# Fitting an antibody to a VapC family toxin

How can one antibody surface cover exposed hydrophobic side chains while also satisfying the charges and amides beside them? That is the problem posed by this site on a type II toxin-antitoxin system VapC family toxin from Desulfobacter, where helices and loops bring all three together.

Target sequence: MIFLDTCALLYYAFERKQLSFTATRKIEENDGFLISSISIWEIGIKIKKGKLNIPISLQEFISKLHQVHHFYILSIDEKIWMDSLNLVWDHRDPADRVIVASAGANHMELLTSDRIILDFYFKAVW

Starting antibody Fv: VH: EVKLEESGGGLVQPGGSMKLSCAASGFTFNLVDMDWVRQSPEKGLEWVAEIENKKNNYAIHYAESVKGRFTVSRDDSKSSVYLQMNSLRAEDTGIYYCSGMSGFYWGQGTLVTVSA VL: QVVLTQSPGIMSASPGEKVTITCSASSSISYVYWFQQKPGTSPKLWIYSTSWLASGVPARFRGSGSGTSYSLTISRMEAEDAATYYCQQASSYPLTFGGGTKLEIK

Predicted structure:
């Protein structure tokens, strides 16, 4: 099982050419994937702001994710919110903090191209 | 509704030049990689060129068969992509498609005929 | 450059038959796209990222494969499925297409 941040999820779904060699290998070596439900919100808000283009509706994308074998969308409970707030990390992006807290709570590798996350989370890979 | 509309095709002599245009609407153009793909009865579908979006610094790639002769460019303010074709050869004859978002978007194509 | 070899080049199928079209790569790739094209029309994305059906594609279609071997399967052929199908790789530049498989209805 491997955790995906929002950008890695979008590359996996629509732009696999953007995956690094290591990221491609990690996807092939894992039989299942997790994302935080905050990634859905992040995608939705970026589309509304004109900062992200995807070729299908967000509703259709979520429907297709549910069809992927061993693909899980994790809820955010109060523990994960508190963990995200308590990260000793000066990075303020709420989505990134929740994603890192969620990956950490599950002791998982996190697939991310974001250098800020790669520098902070010791199980982040790209 | 996504629309891609190619223009600029026609008849040209070998060694000649031609510029194709593709006008886009219905999506946020500067976030999308754009490709040219051509089709002939002899070769089927053949990828020609790609120009990546602004985030990837507009990186450009060409098929070996067109390197040095064709130039792809884009103008995000006009939501348009272009293909300048020089030193045209008979084997360049075909329908030229504008394609976007890794093949999610296609235009209707414009015919280019290279014949004496 | 990665060469994609489609097989067969041309085939016919009766309504209700299972159809399998293959796409072989000259070296290992990570995924393929499949395009459907009918005469006089542009190609349409049919299957992306090996196995994800494009919007509006009937559930009788399936994409699968890994490494050097990929396939498009129709569980039960219908007359509207008669078309030419192309696979494409975008794992490495230059991007390449297969030669196409013309699928006809008997």
């Amino acid at each position: 099982m491997i955790f995906l941040d929002t950008c890695a999820l979008l590359y996996y779904a629509f732009e696999r050419k953007q995956l690094s060699f290591t990221a491609t290998r990690k996807i092939e070596e894992n039989d299942g994937f997790l994302i935080s439900s905050i990634s859905i919100w992040e995608i939705g808000i970026k589309i509304k702001k004109g900062k992200l283009n995807i070729p299908i509706s967000l509703q259709e994308f979520i429907s297709k994710l549910h069809q992927v074998h061993h693909f899980y969308i994790l809820s955010i409970d109060e523990k994960i919110w508190m963990d995200s707030l308590n990260l000793v990390w000066d990075h303020r992006d709420p989505a990134d903090r929740v994603i890192v807290a969620s990956a950490g709570a599950n002791h998982m590798e996190l697939l991310t191209s974001d250098r800020i996350i790669l520098d902070f989370y010791f199980k982040a890979v790209w | 509704e996504v629309k891609l509309e190619e223009s600029g095709g026609g008849l040209v002599q070998p060694g000649g030049s031609m510029k194709l245009s593709c006008a886009a609407s219905g999506f946020t153009f500067n976030l999308v990689d754009m490709d040219w793909v051509r089709q002939s009865p002899e070769k089927g579908l053949e990828w020609v060129a790609e120009i990546e979006n602004k985030k990837n610094n507009y990186a450009i790639h060409y098929a070996e068969s067109v390197k040095g002769r064709f130039t792809v460019s884009r103008d995000d303010s006009k939501s348009s992509v272009y293909l300048q074709m020089n030193s045209l050869r008979a084997e360049d004859t075909g329908i030229y498609y504008c394609s976007g978002m890794s093949g999610f978007y296609w235009g209707q194509g414009t015919l280019v005929t290279v014949s004496a | 450059q990665v060469v994609l070899t489609q097989s067969p080049g041309i085939m016919s199928a009766s309504p209700g038959e299972k159809v399998t079209i293959t796409c072989s790569a000259s070296s290992s790739i990570s995924y393929v796209y499949w395009f459907q094209q009918k005469p006089g029309t542009s190609p349409k994305l049919w299957i992306y990222s090996t196995s994800w059906l494009a919007s509006g594609v009937p559930a009788r279609f399936r994409g699968s494969g890994s490494g050097t071997s990929y396939s498009l399967t129709i569980s039960r052929m219908e007359a509207e499925d008669a078309a030419t199908y192309y696979c494409q790789q975008a794992s490495s530049y230059p991007l390449t297409f297969g030669g196409g498989t013309k699928l006809e209805i008997k």

Antibody residues are marked heavy or light, and all others belong to the target. Numbering runs sequentially along each chain. Every structure and verdict here reflects how a structure prediction model sees the interface, and none comes from a laboratory measurement.

At the start, heavy CDR-H1 and CDR-H3 meet the target loop around N53 and P55, while heavy D33 and E50 form salt bridges with K17. The light chain covers the region from A13 to K17 and the helix bearing F61 and K64. Each mutant is compared with the parent, the best design so far.

## Heavy V32Y

Problem: What happens when a small CDR-H1 valine becomes tyrosine?

Solution: Heavy V32Y is computed to be strongly unfavorable. The valine rests against N53, whereas the mutant cannot be placed reliably on the target. The ring may be too large for this spot.

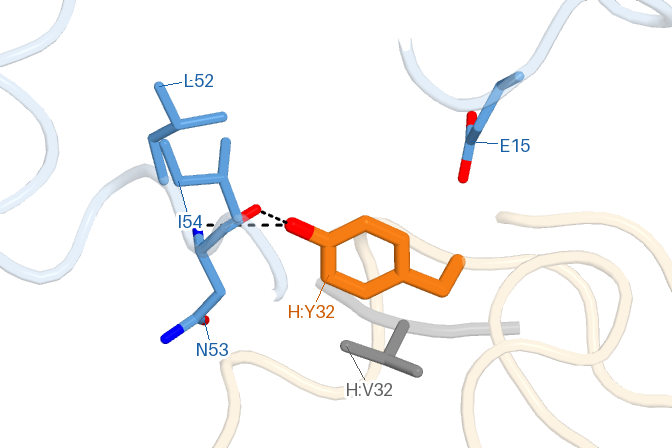
Heavy V32Y is shown near E15, L52, N53 and I54, with the old side chain gray, the new one orange and target residues blue. In every panel, a dashed line is a polar contact in that particular model; some don't hold up in repeat predictions, and the text doesn't count them.

## Heavy Y105D and light Y31S

Problem: How do small polar residues compare with tyrosines in CDR-H3 and CDR-L1?

Solution: The pair is computed to be very unfavorable. In the parent, heavy Y105 hydrogen-bonds to N53 and covers P55, while light Y31 lies against R16 and bonds to the K17 backbone. No dependable complex emerges, plausibly because two broad surfaces disappear, but the blame cannot be divided.

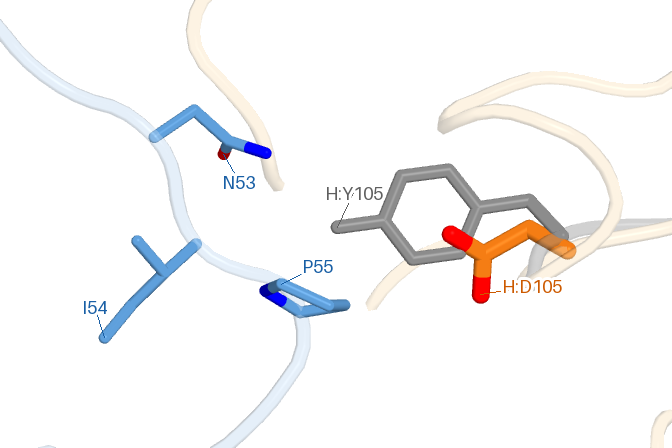
Heavy Y105D is laid onto the parent's pose beside N53, I54 and P55.

## Heavy S102W and light W52Y

Problem: What if CDR-H3 gains a tryptophan while CDR-L2 trades one for tyrosine?

Solution: The computed result is sharply unfavorable. Heavy S102 only grazes F14 and K17, and light W52 spans A13, F61, K64 and V68. The mutant's placement is uncertain, so crowding at the first position and reduced coverage at the second both remain possible.

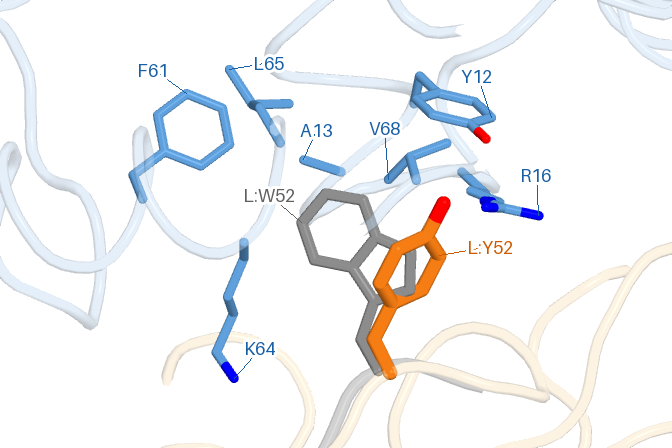
Light W52Y is laid onto the parent's pose among Y12, A13, R16, F61, K64, L65 and V68.

## Light Y31F

Problem: What follows from removing a single hydroxyl in CDR-L1?

Solution: Light Y31F is computed to be favorable, and this mutant becomes the parent. The ring stays against R16, while the hydrogen bond to the K17 backbone disappears. Perhaps that bond does not repay the cost of stripping water from the hydroxyl.

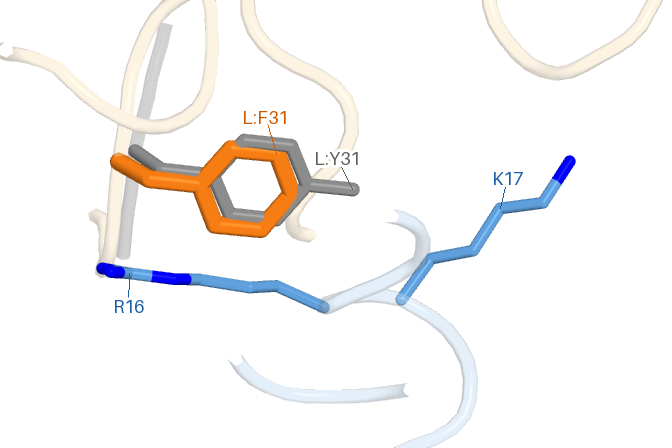
Light Y31F is shown with R16 and K17.

## Heavy E52L and light Y93N

Problem: How does the design respond to losing a CDR-H2 charge and a CDR-L3 ring?

Solution: The mutations are computed to be about neutral, so the parent stays. Heavy E52 brushes Q18, light Y93 brushes K17, and neither replacement holds a lasting contact. The salt bridge from heavy D33 to K17 also goes, which suggests it is dispensable.

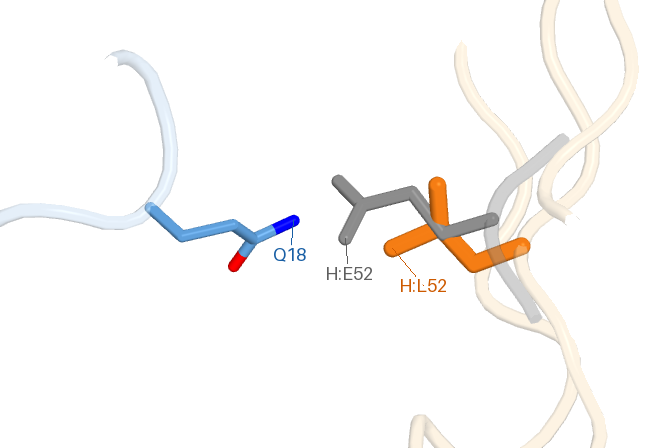
Heavy E52L is shown with Q18.

## Heavy T28I and heavy M101L

Problem: What do branched hydrophobic residues do at these CDR-H1 and CDR-H3 positions?

Solution: Together they are computed to be unfavorable. Heavy I28 settles against G50, which the threonine only skims, and heavy L101 keeps P55 but exchanges I54 for E15. Heavy V32 also loses its contact with N53, and heavy F104 with F14. These neighboring losses may outweigh the gain.

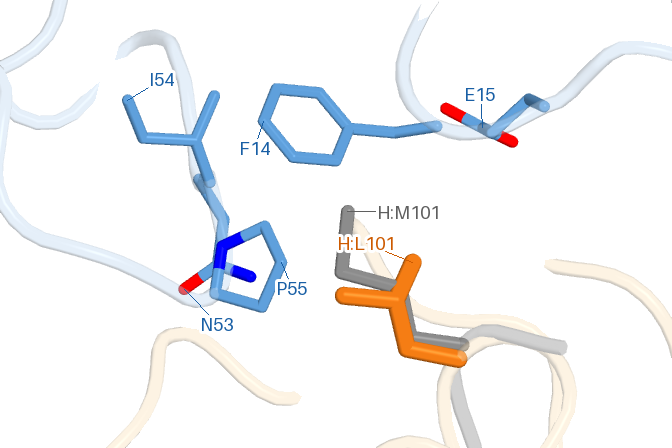
Heavy M101L is shown with F14, E15, N53, I54 and P55.

## Heavy M101Q and light Y93D

Problem: What if CDR-H3 receives an amide and CDR-L3 an acid?

Solution: This mutant is computed to be favorable, and both mutations carry forward. Heavy Q101 keeps methionine's contact with P55, gives up I54 and hydrogen-bonds to N53. Heavy T28 gains a backbone hydrogen bond with N53 too.

Light D93 loses tyrosine's faint touch on K17. Heavy D33 sheds both its K17 salt bridge and its close approach to the like-charged E15. Better polar pairing around N53 is a plausible explanation, though neither mutation is tested alone.

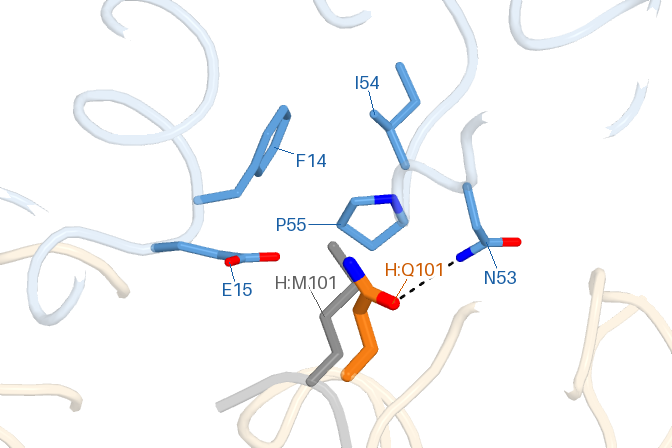
Heavy M101Q is shown with F14, E15, N53, I54 and P55.

## Light W52F

Problem: How does a smaller, purely hydrocarbon ring fare in CDR-L2?

Solution: Light W52F is computed to make little difference, and the parent keeps tryptophan. Phenylalanine retains Y12, K64 and V68 but no longer reaches A13 or F61. The retained packing appears to be enough.

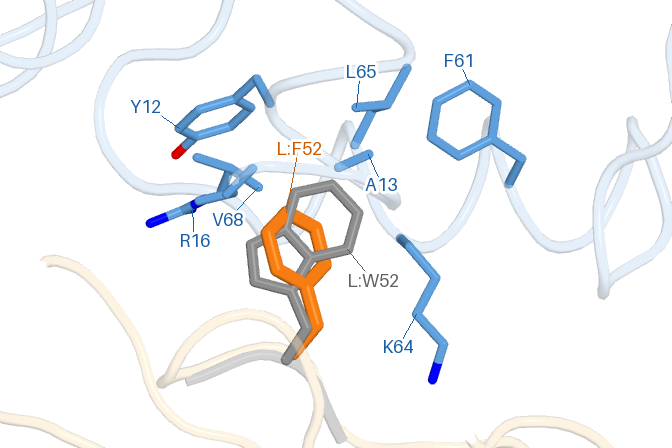
Light W52F is shown among Y12, A13, R16, F61, K64, L65 and V68.

## Heavy L31K and light S49W

Problem: What comes of adding positive charge to CDR-H1 and bulk to CDR-L2?

Solution: The combination is computed to be strongly unfavorable. Heavy L31 lies along K51, L52 and N53, whereas lysine touches only K51, itself positive. Light W49 keeps serine's contacts with R16 and the A13 backbone and adds Y12 and F14, and heavy K55 gains a hydrogen bond to Y11.

However, light Y33 and Y48 lose their hold on F14, and light F31 loses K17. The tryptophan may displace its neighbors, although the lysine could also be responsible.

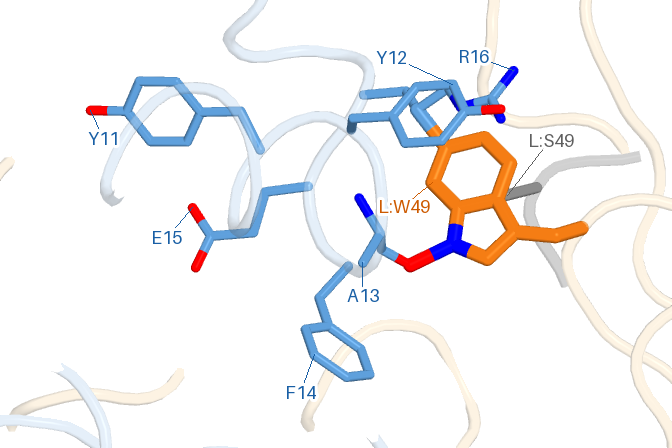
Light S49W is shown with Y11, Y12, A13, F14, E15 and R16.

## Heavy F27K and light Y33L

Problem: What if rings in CDR-H1 and CDR-L1 become lysine and leucine?

Solution: The computed effect is unfavorable by a wide margin. In the parent, heavy F27 scarcely reaches N53, and light Y33 hydrogen-bonds to the F14 backbone. Leucine's side chain cannot make that bond, but the mutant has no trustworthy placement, so the cause stays open.

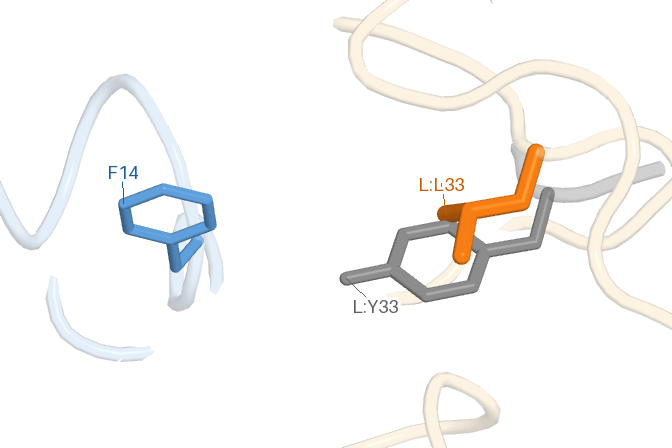
Light Y33L is shown with F14.

## Light A90Q and light L95V

Problem: What is the effect of lengthening one CDR-L3 side chain and shortening another?

Solution: These mutations are computed to be favorable, and both join the parent. Light Q90 lies against K17, which alanine hardly reaches. Neither light L95 nor V95 touches the target consistently. Glutamine's reach is the visible gain, but an indirect contribution from valine is possible.

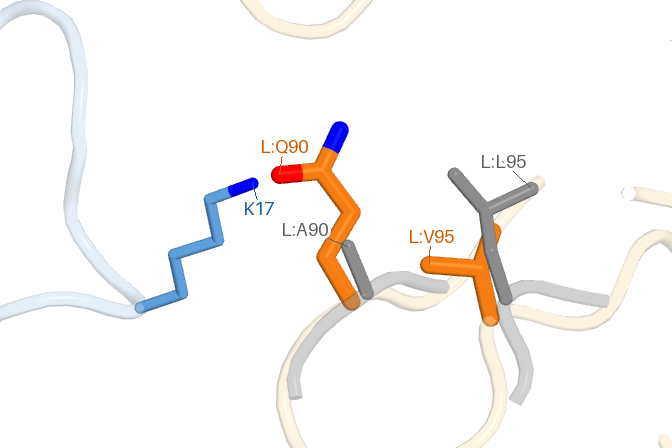
Light A90Q and light L95V are shown with K17.

## Heavy Q101V and light F31Y

Problem: How does valine in CDR-H3 combine with a restored CDR-L1 hydroxyl?

Solution: The mutant is computed to be very unfavorable. Heavy V101 still touches P55, but the hydrogen bonds to N53 from this position and heavy T28 vanish. Light Y31 keeps R16 and swaps packing against K17 for a bond to its backbone, while light S49 loses R16. The thinner bonding around N53 probably contributes.

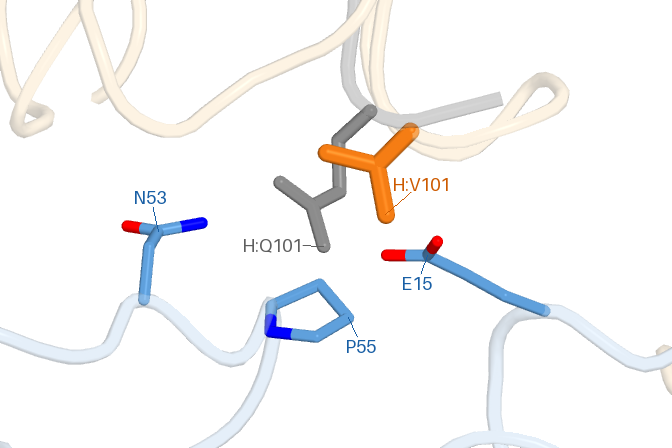
Heavy Q101V is shown with E15, N53 and P55.

## Heavy Q101L and light F31Y

Problem: What if leucine accompanies that same hydroxyl?

Solution: This pairing is computed to be unfavorable, though less severely. Heavy L101 touches E15 and P55 without bonding to N53, and light Y31 again bonds to the K17 backbone. Only heavy position 101 separates this mutant from the previous one, so leucine appears better tolerated than valine, perhaps because the heavy T28 bond survives.

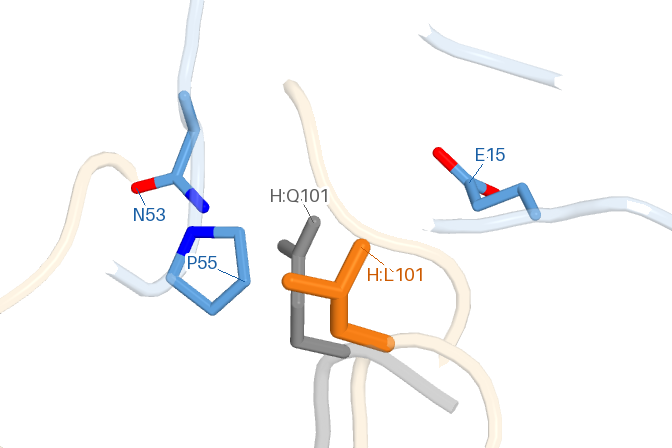
Heavy Q101L is shown with E15, N53 and P55.

## Light F31Y and light Q90A

Problem: What happens when these CDR-L1 and CDR-L3 positions regain their starting residues?

Solution: The double reversion is computed to be unfavorable. Both positions give up close packing against K17, and light Y31 recovers its backbone hydrogen bond. The result fits the idea that covering this lysine matters more than making that bond.

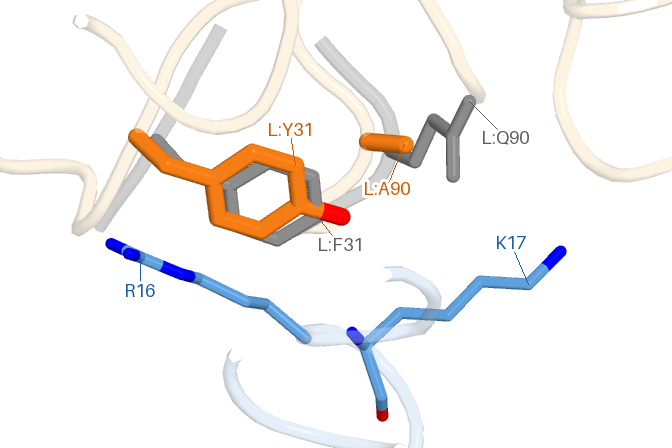
Light F31Y and light Q90A are shown with R16 and K17.

## Heavy V32N and heavy Y105T

Problem: How do asparagine in CDR-H1 and threonine in CDR-H3 fare together?

Solution: They are computed to be highly unfavorable. The parent's heavy V32 and Y105 both meet N53, and the tyrosine also covers P55. The mutant yields no convincing arrangement. Threonine may be too short to replace the ring, though its effect is not isolated.

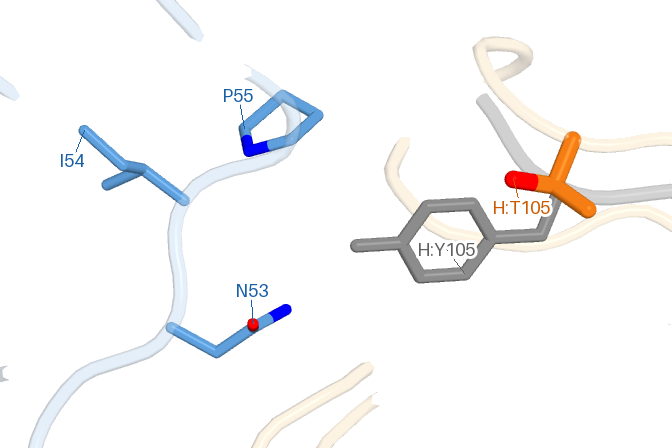
Heavy Y105T is shown with N53, I54 and P55.

## Heavy S102D and light S55L

Problem: What if a CDR-H3 serine turns acidic and a CDR-L2 serine hydrophobic?

Solution: The computed outcome is unfavorable. Heavy S102 only skims F14, E15 and K17, whereas aspartate forms a salt bridge with K17 but sits close to negative E15. Light L55 replaces a hydrogen bond to E60 with nonpolar contact. Repulsion and the lost bond may outweigh the new bridge.

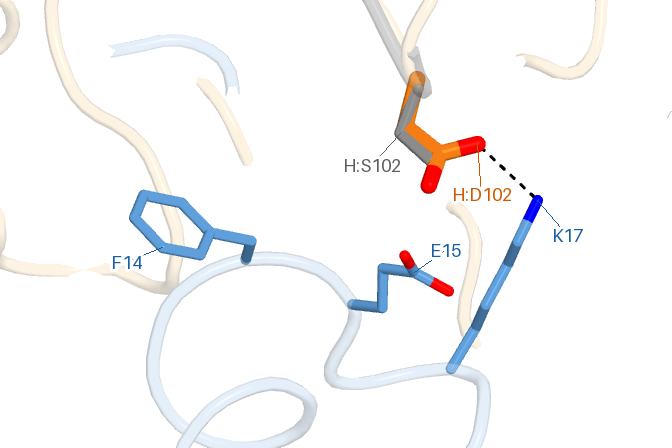
Heavy S102D is shown with F14, E15 and K17.

## What this target wants from a binder

The best design overall carries heavy M101Q with light Y31F, A90Q, Y93D and L95V. It is computed to be far more favorable than the start, and its interface is predicted with confidence.

Final sequence: VH: EVKLEESGGGLVQPGGSMKLSCAASGFTFNLVDMDWVRQSPEKGLEWVAEIENKKNNYAIHYAESVKGRFTVSRDDSKSSVYLQMNSLRAEDTGIYYCSGQSGFYWGQGTLVTVSA VL: QVVLTQSPGIMSASPGEKVTITCSASSSISFVYWFQQKPGTSPKLWIYSTSWLASGVPARFRGSGSGTSYSLTISRMEAEDAATYYCQQQSSDPVTFGGGTKLEIK

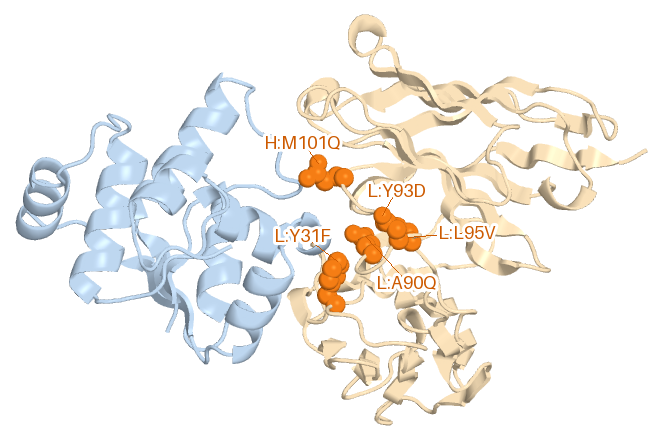
The final complex shows the target in pale blue and the antibody in pale orange, with side chains that differ from the start as orange spheres.

Around N53 and P55, the predictions favor hydrogen bonding combined with snug packing. That means an amide at heavy 101, tyrosine at heavy 105, an aromatic ring at heavy 104 and aliphatic residues at heavy 31 and 32.

At R16 and K17, they favor covering the long side chains with phenylalanine at light 31 and glutamine at light 90, while heavy E50 supplies a countercharge. Near A13 and F14, the favored design keeps light S49 small and retains light Y33 and Y48. Tryptophan and phenylalanine serve about equally at light 52, against Y12, K64 and V68, and light S55 gives E60 a polar partner.

The predictions argue most directly against tyrosine at heavy 32 or light 31. From paired mutations, they also caution against valine or leucine at heavy 101, small residues at heavy 105, bulk at light 49, and bulk or negative charge at heavy 102.